Target, arginine–tRNA ligase from Streptomyces (possibly a single domain of it): MNRFWGWGRGSHDRPRITDEHLVQREGNPFFRVRYAHARTRALSRNAAQLGFTGVPGTEDGAGVETGALLDALDTYPHALAAAARHRAPDRLTRHLVTVADALLAFQHTVLPLGDEKPSAAHRSRLALAEAAGTVLAGGLSLLGIDAPEHL

Starting minibinder, 67 residues: MKEELRKRLEEQIAELREMKERGVSLEEFIEKVEEDREEFREDFEFNILFIALSVKILEEVFERENQ

Structure prediction before any mutation:
Amino acid sequence: MNRFWGWGRGSHDRPRITDEHLVQREGNPFFRVRYAHARTRALSRNAAQLGFTGVPGTEDGAGVETGALLDALDTYPHALAAAARHRAPDRLTRHLVTVADALLAFQHTVLPLGDEKPSAAHRSRLALAEAAGTVLAGGLSLLGIDAPEHL
Amino acid sequence: MKEELRKRLEEQIAELREMKERGVSLEEFIEKVEEDREEFREDFEFNILFIALSVKILEEVFERENQ
């Protein structure tokens, strides 16, 4: 890992995620994080096809499923700093899994259903999902793992 | 519309980019993030957006330094 992990000496020293770790299996935490990230990208694409974008801050996004995601994102800066200080990429991975699981439990609320028109709440929830996607992509990058648009 | 919060967000993100380019430590960077987001605490969506954009700066710098 780079200067962030304190190893700082090219690719030989950073954690390497082998092809074995990238196998698409349900129990693989890296697959789950990559899948959740891809889901955030799919939400953005589907919203664009429905003619709306994420707009934060106009509604509190008061959905029953937002609490876990908000908590995970709110604590991410602290978790990131702690993982780097302890040179513990596994701590980062566990936090990303928490974000991923919370996103996946939340995602069904983001897009309008049937003939429903996009509301302020849909726009707010999309903005929250996109913020989660940014965190997931950033965390994967620090771990040396690609964050695909489709999975 | 929360135009004032959006303008403040953009200003603070630009400031964080300058800090990172100056090479401040990760601890100092995160400490600034935690301090600055107090302005957004009452609007959780702006708070979360600020966090996401803040940590993305670390990714961008990391990508350049290792390529």

The site was a largely helical face of the target. One stretch ran from Leu70 through Asp74, Pro77 and His78 to Arg85, and another from Ser124 through Thr134 to Leu142. Loops contributed Phe4, Trp7, Pro56 and Gly57. The binder met this face mainly with its second and third helices.

All structures and effects on binding were computed rather than measured. Each candidate carried substitutions in the parent sequence, the best design up to that point, and was compared with it.

## Candidate 1: R41L + I48Y

The binder's Arg41, in helix 2, had no steady contact, while Ile48, in helix 3, packed against the target's Leu73, Asp74 and Leu128. With R41L + I48Y in the binder, predicted affinity fell sharply, and no reliable pose emerged. Tyrosine may have been too bulky for this site, although the lost arginine could also have mattered.

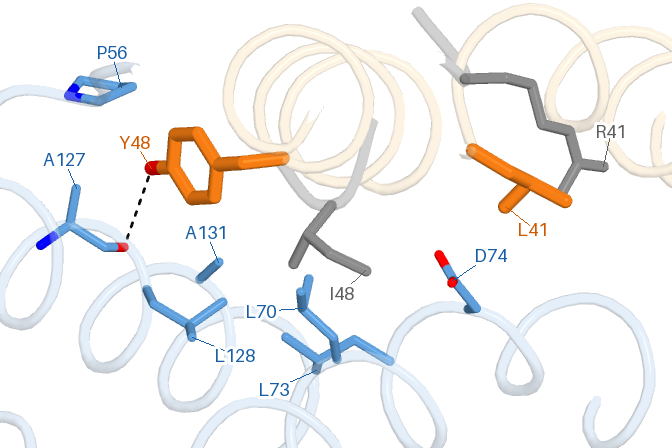
I48Y and R41L near the target's Leu73, Asp74 and Leu128, with old side chains gray, new ones orange and target residues blue. Each close-up shows one of several predicted models, with close polar atoms joined by dashes; the text follows the consensus of the predictions, so the two can differ.

## Candidate 2: V55L

Val55, in binder helix 3, rested on the target's Tyr76. After V55L, predicted affinity was much lower. Leucine still touched Tyr76, so the contacts offered no explanation, though the position may have had room only for a short side chain.

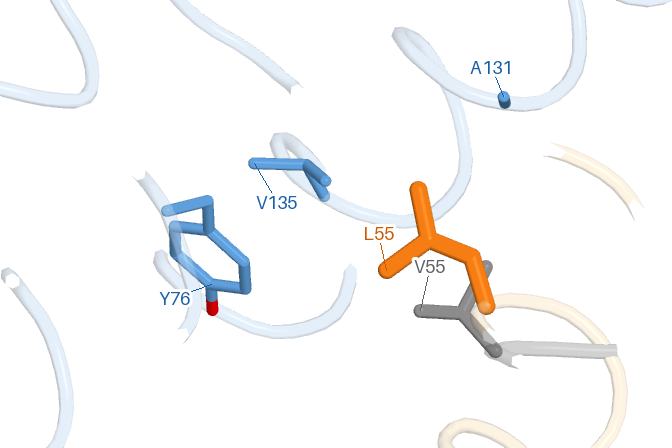
V55L near the target's Tyr76, Ala131 and Val135, with the old binder laid onto the new pose.

## Candidate 3: E34N + E45N + L49V + E63A

The binder's Glu34 grazed the target's Pro77 and His78, and Leu49 touched Pro56. Glu45 packed on Pro56 and Gly57 and hydrogen-bonded to Ser124 and the Gly57 backbone, while Glu63 bonded to Ser141. The four substitutions brought a predicted loss in affinity. Asn45 kept its hydrogen bonds but not its packing, Val49 still reached Pro56, and Ala63 had no steady partner. Shorter side chains may have covered the target less well, but none was individually implicated.

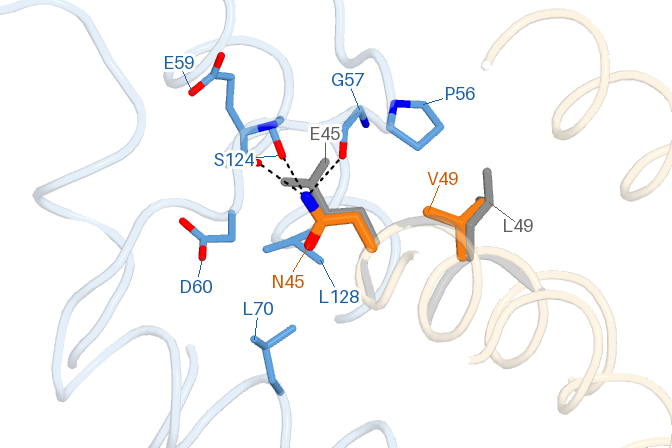
E45N and L49V near the target's Pro56, Gly57 and Ser124.

## Candidate 4: L49I

Leu49, in binder helix 3, lay against the target's Pro56. L49I was a predicted downgrade to binding. Isoleucine kept the contact, but the pose shifted and the binder's Glu45 lost its hydrogen bonds to Gly57 and Ser124. Branching near the backbone, as in valine, perhaps suited this loop less well.

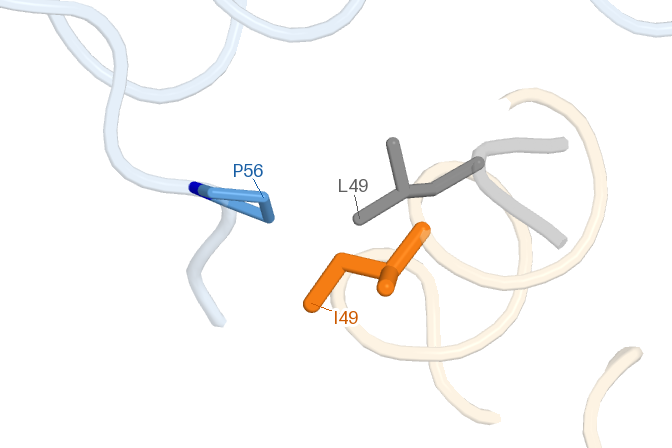
L49I beside the target's Pro56.

## Candidate 5: L26F + E34H + F46S + I48V

The binder's Leu26 touched the target's Phe4 and Ala84, Glu34 skimmed Pro77 and His78, Phe46 lay on Gly57, and Ile48 met Leu73, Asp74 and Leu128. For binding, the set was predicted to be detrimental. In a shifted pose, Phe26 met Leu80, His34 met His78, and Val48 moved to Pro56, Ala127 and Leu128. Ser46 made no steady contact and Glu45 lost its hydrogen bonds, so a weaker hold on the target's Gly57 loop was one possible cause.

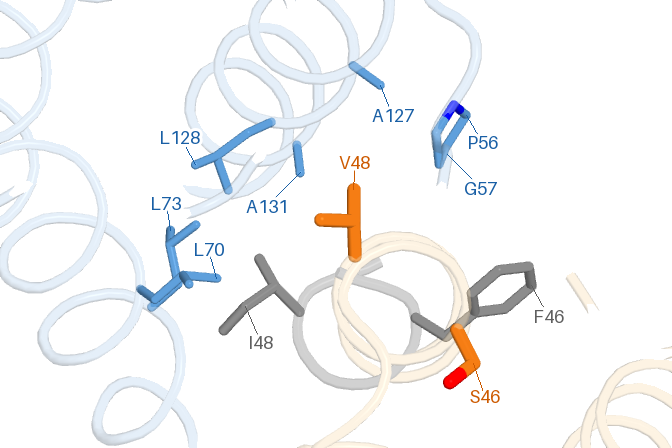
I48V and F46S near the target's Pro56, Gly57, Ala127 and Leu128.

## Candidate 6: E59N

Glu59, in binder helix 3, packed against the target's Gly138 and Ser141. E59N was strongly favorable for predicted binding and entered the parent sequence. Asn59 hydrogen-bonded to the Thr134 backbone, and the pose shifted, letting the binder's Glu34 bond to His78. Unlike glutamate, asparagine can donate a hydrogen bond to a backbone carbonyl, and a short, neutral group probably suited this uncharged patch.

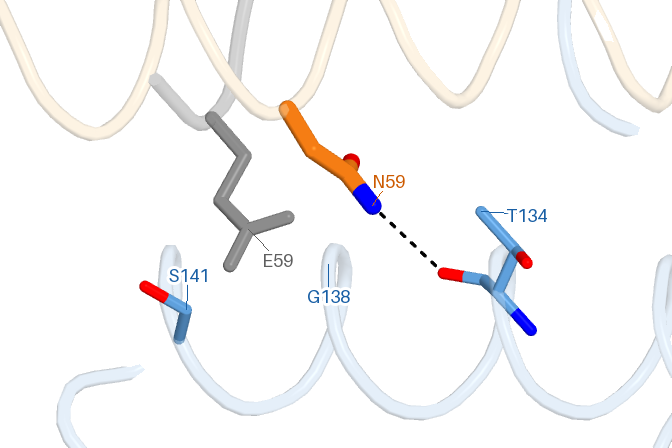
E59N near the target's Thr134, Gly138 and Ser141.

## Candidate 7: N47L

In the new parent, Asn47 of helix 3 touched the target's Leu70. When N47L was introduced, modelled affinity fell steeply. Leucine packed on Leu70 and Asp74, but the binder lost both a salt bridge from Arg41 to Asp74 and the Asn59 bond to Thr134. A nonpolar group beside the aspartate plausibly disturbed its polar pairing.

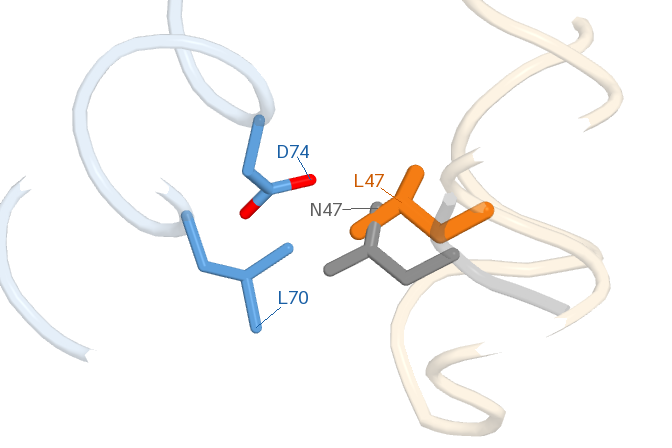
N47L beside the target's Leu70 and Asp74.

## Candidate 8: E34A + E45F

The binder's Glu34 packed on the target's Pro77 and His78 and hydrogen-bonded to the latter, while Glu45 lay on Pro56 and Gly57. After E34A + E45F, expected affinity was lower. Both replacements kept those partners, Ala34 bonding through the backbone, but the binder's Ile48 lost Pro56 and Ala127. That loosening may have contributed, though neither substitution was isolated.

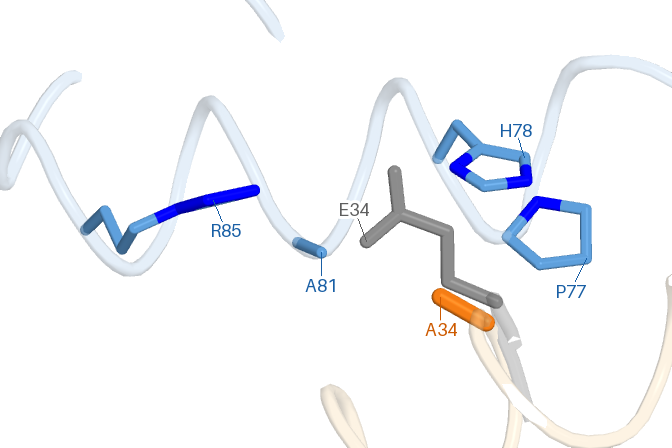
E34A near the target's Pro77 and His78.

## Candidate 9: L58K

Leu58, in binder helix 3, packed against the target's Leu80. After L58K, the binder showed a large predicted loss in affinity and could not be placed with confidence. A charge was probably costly in this hydrophobic contact.

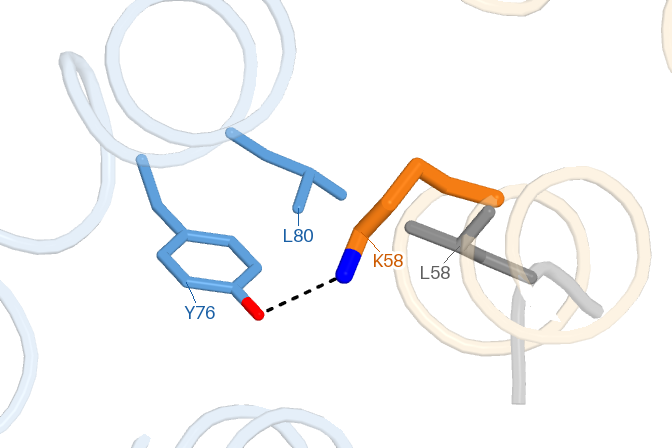
L58K near the target's Tyr76 and Leu80.

## Candidate 10: N59K

The binder's Asn59 hydrogen-bonded to the backbone of the target's Thr134. N59K amounted to a major downgrade in predicted binding. Lysine gave up that bond and lay against Ser141, much as glutamate had. Long, charged side chains of either sign thus seemed to overshoot the backbone that asparagine reached.

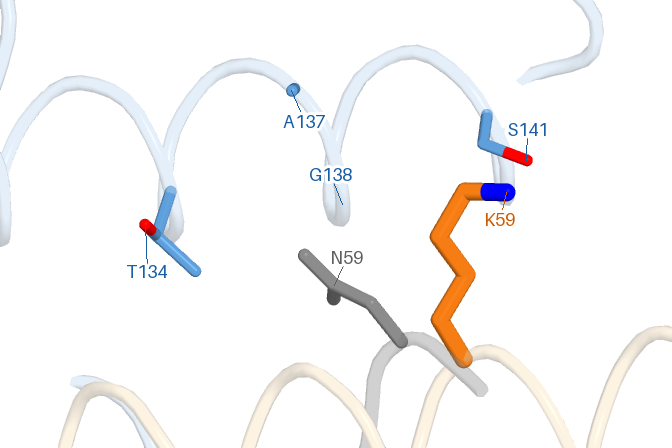
N59K near the target's Thr134, Gly138 and Ser141.

## Candidate 11: V55T + E65L

In binder helix 3, Val55 touched the target's Tyr76, Thr134 and Val135, while Glu65 only brushed Arg3. The pair was predicted to be beneficial for binding and was carried forward. Thr55 retained Thr134 and Val135, and Leu65 had no steady contact. Elsewhere, the binder's Asn47 bonded to Asp74, Asn66 bonded to Ser141, and Phe62 reached Leu80. Threonine, unlike leucine, preserved valine's compact shape, which may have helped the helix settle, but credit could not be divided.

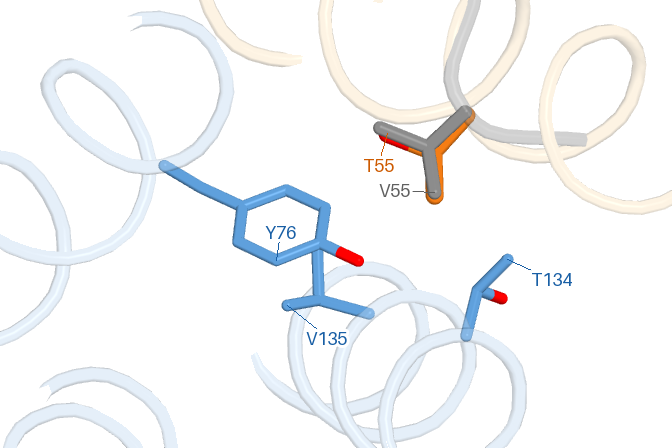
V55T near the target's Tyr76, Thr134 and Val135.

## Candidate 12: R41S + E45D

The binder's Arg41 formed a salt bridge with the target's Asp74, and Glu45 packed on Pro56 and Gly57. R41S + E45D was highly unfavorable for predicted binding. The pose shifted and Ser41 lost contact, while Asp45 hydrogen-bonded to Ser124 and the backbone of Gly57 and Thr58. These bonds may not have compensated for the missing salt bridge.

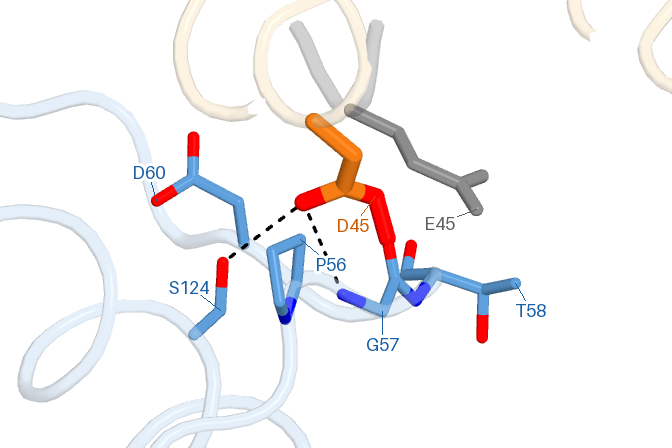
E45D near the target's Gly57, Thr58 and Ser124.

## Candidate 13: A52I + F62L

In binder helix 3, Ala52 scarcely reached the target's Ala131, while Phe62 covered Leu80, Gly138 and Leu142. With A52I + F62L in place, predicted affinity held roughly level, and the parent was retained. Ile52 met Pro56, Ala127 and Leu128, and Leu62 met Phe4, Leu80 and Leu142. The pose shifted and binder helix 2 lost contacts with Pro77, His78 and Leu80, perhaps cancelling the gains.

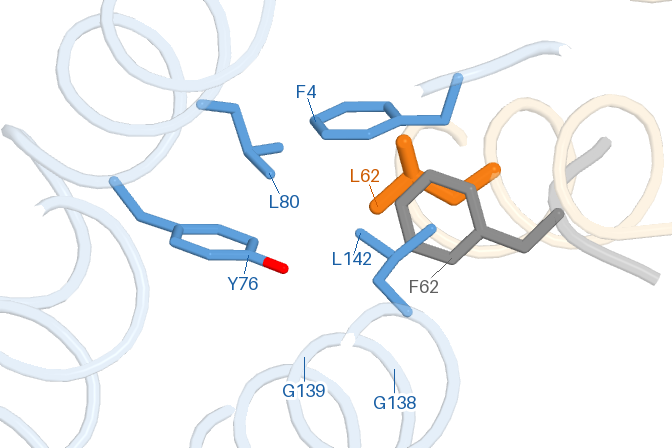
F62L near the target's Phe4, Leu80 and Leu142.

## Candidate 14: L26I + E34V + I48V + N66M

The binder's Leu26 touched the target's Phe4, and Ile48 packed on Pro56, Ala127 and Leu128. Glu34 hydrogen-bonded to His78, and Asn66 to Ser141. After these substitutions, predicted affinity was higher, and all four joined the parent sequence. Ile26 and Val48 kept their partners, Val34 packed on Pro77 and His78, Met66 reached Leu142, and the binder's Glu27 gained Trp7. Trading two hydrogen bonds for nonpolar packing may have helped. I48V had also appeared in the weaker candidate 5, so its own effect remained uncertain.

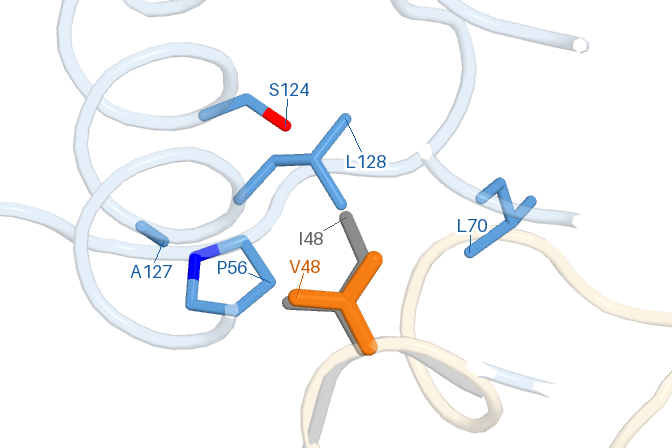
I48V near the target's Pro56, Ala127 and Leu128.

## Candidate 15: K2L + V33G + L49G + L58I

The binder's Val33 packed on the target's Pro77, and Leu49 on Pro56. Lys2, in helix 1, grazed Thr58, and Leu58 grazed Tyr76 and Leu80. This combination gave a large predicted loss in affinity, with no dependable pose. The glycines removed side chains that had covered the prolines and probably destabilized both binding helices.

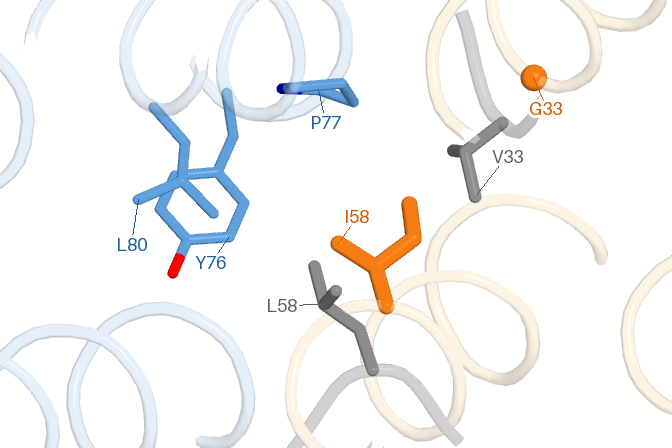
L58I and V33G near the target's Tyr76, Pro77 and Leu80.

## Candidate 16: L5R + E45L + N47T + A52L

The binder's Leu5 had no steady contact, and Glu45 lay on the target's Pro56 and Gly57. Asn47 lightly touched Leu70 and Asp74, as Ala52 did Ala131. The set was a severe downgrade in modelled binding. Arg5 stayed off the target, Leu45 kept its partners, Thr47 packed on Leu70, and Leu52 on Ala131. Apart from the binder's Glu27 losing Trp7, the contacts did little to explain so large a drop.

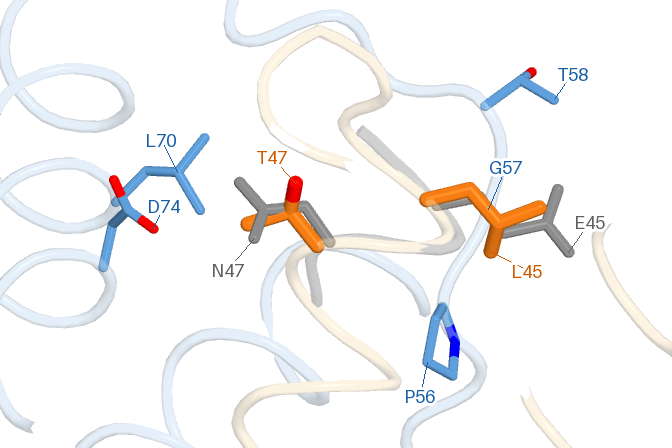
E45L and N47T near the target's Pro56, Gly57, Leu70 and Asp74.

## The resulting design

Candidate 14 was the best overall: MKEELRKRLEEQIAELREMKERGVSIEEFIEKVVEDREEFREDFEFNVLFIALSTKILNEVFERLMQ

It carried L26I + E34V + I48V + V55T + E59N + E65L + N66M, had a confidently modelled interface, and was predicted to bind far better than the starting design.

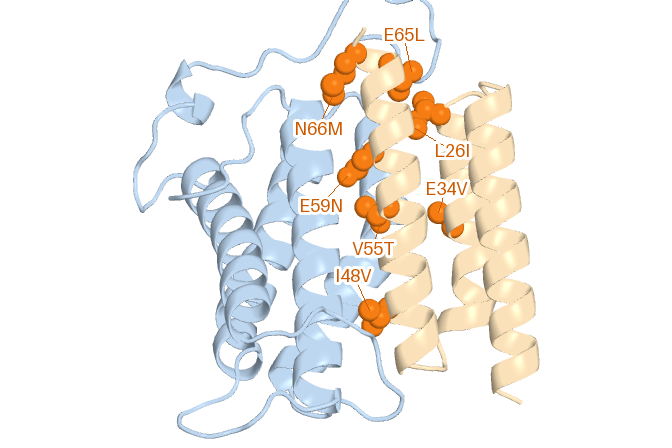
The whole final complex, with the target pale blue, the binder pale orange and side chains that differ from the start as orange spheres.

The predictions favored a largely nonpolar interface with a few polar anchors. The clearest anchor was the binder's Asn59 against the target's Thr134 backbone. Arg37 and Arg41 paired with Asp74, and asparagine was preferred at nearby position 47. Every candidate that replaced Glu45, beside the Gly57 loop, fared worse, though always with other substitutions.

The favored packing placed the binder's Val48 and Leu49 at the target's Pro56, compact Thr55 at Thr134 and Val135, and Val33 and Val34 at Pro77. Ile26, Phe62, Leu65 and Met66 covered the patch formed by Phe4, Leu80 and Leu142. Single substitutions argued against leucine at binder positions 47 and 55, isoleucine at 49, lysine at 58, and long, charged side chains at 59. Combinations suggested, less firmly, avoiding an aromatic ring at 48, glycine in the binding helices, and loss of Arg41.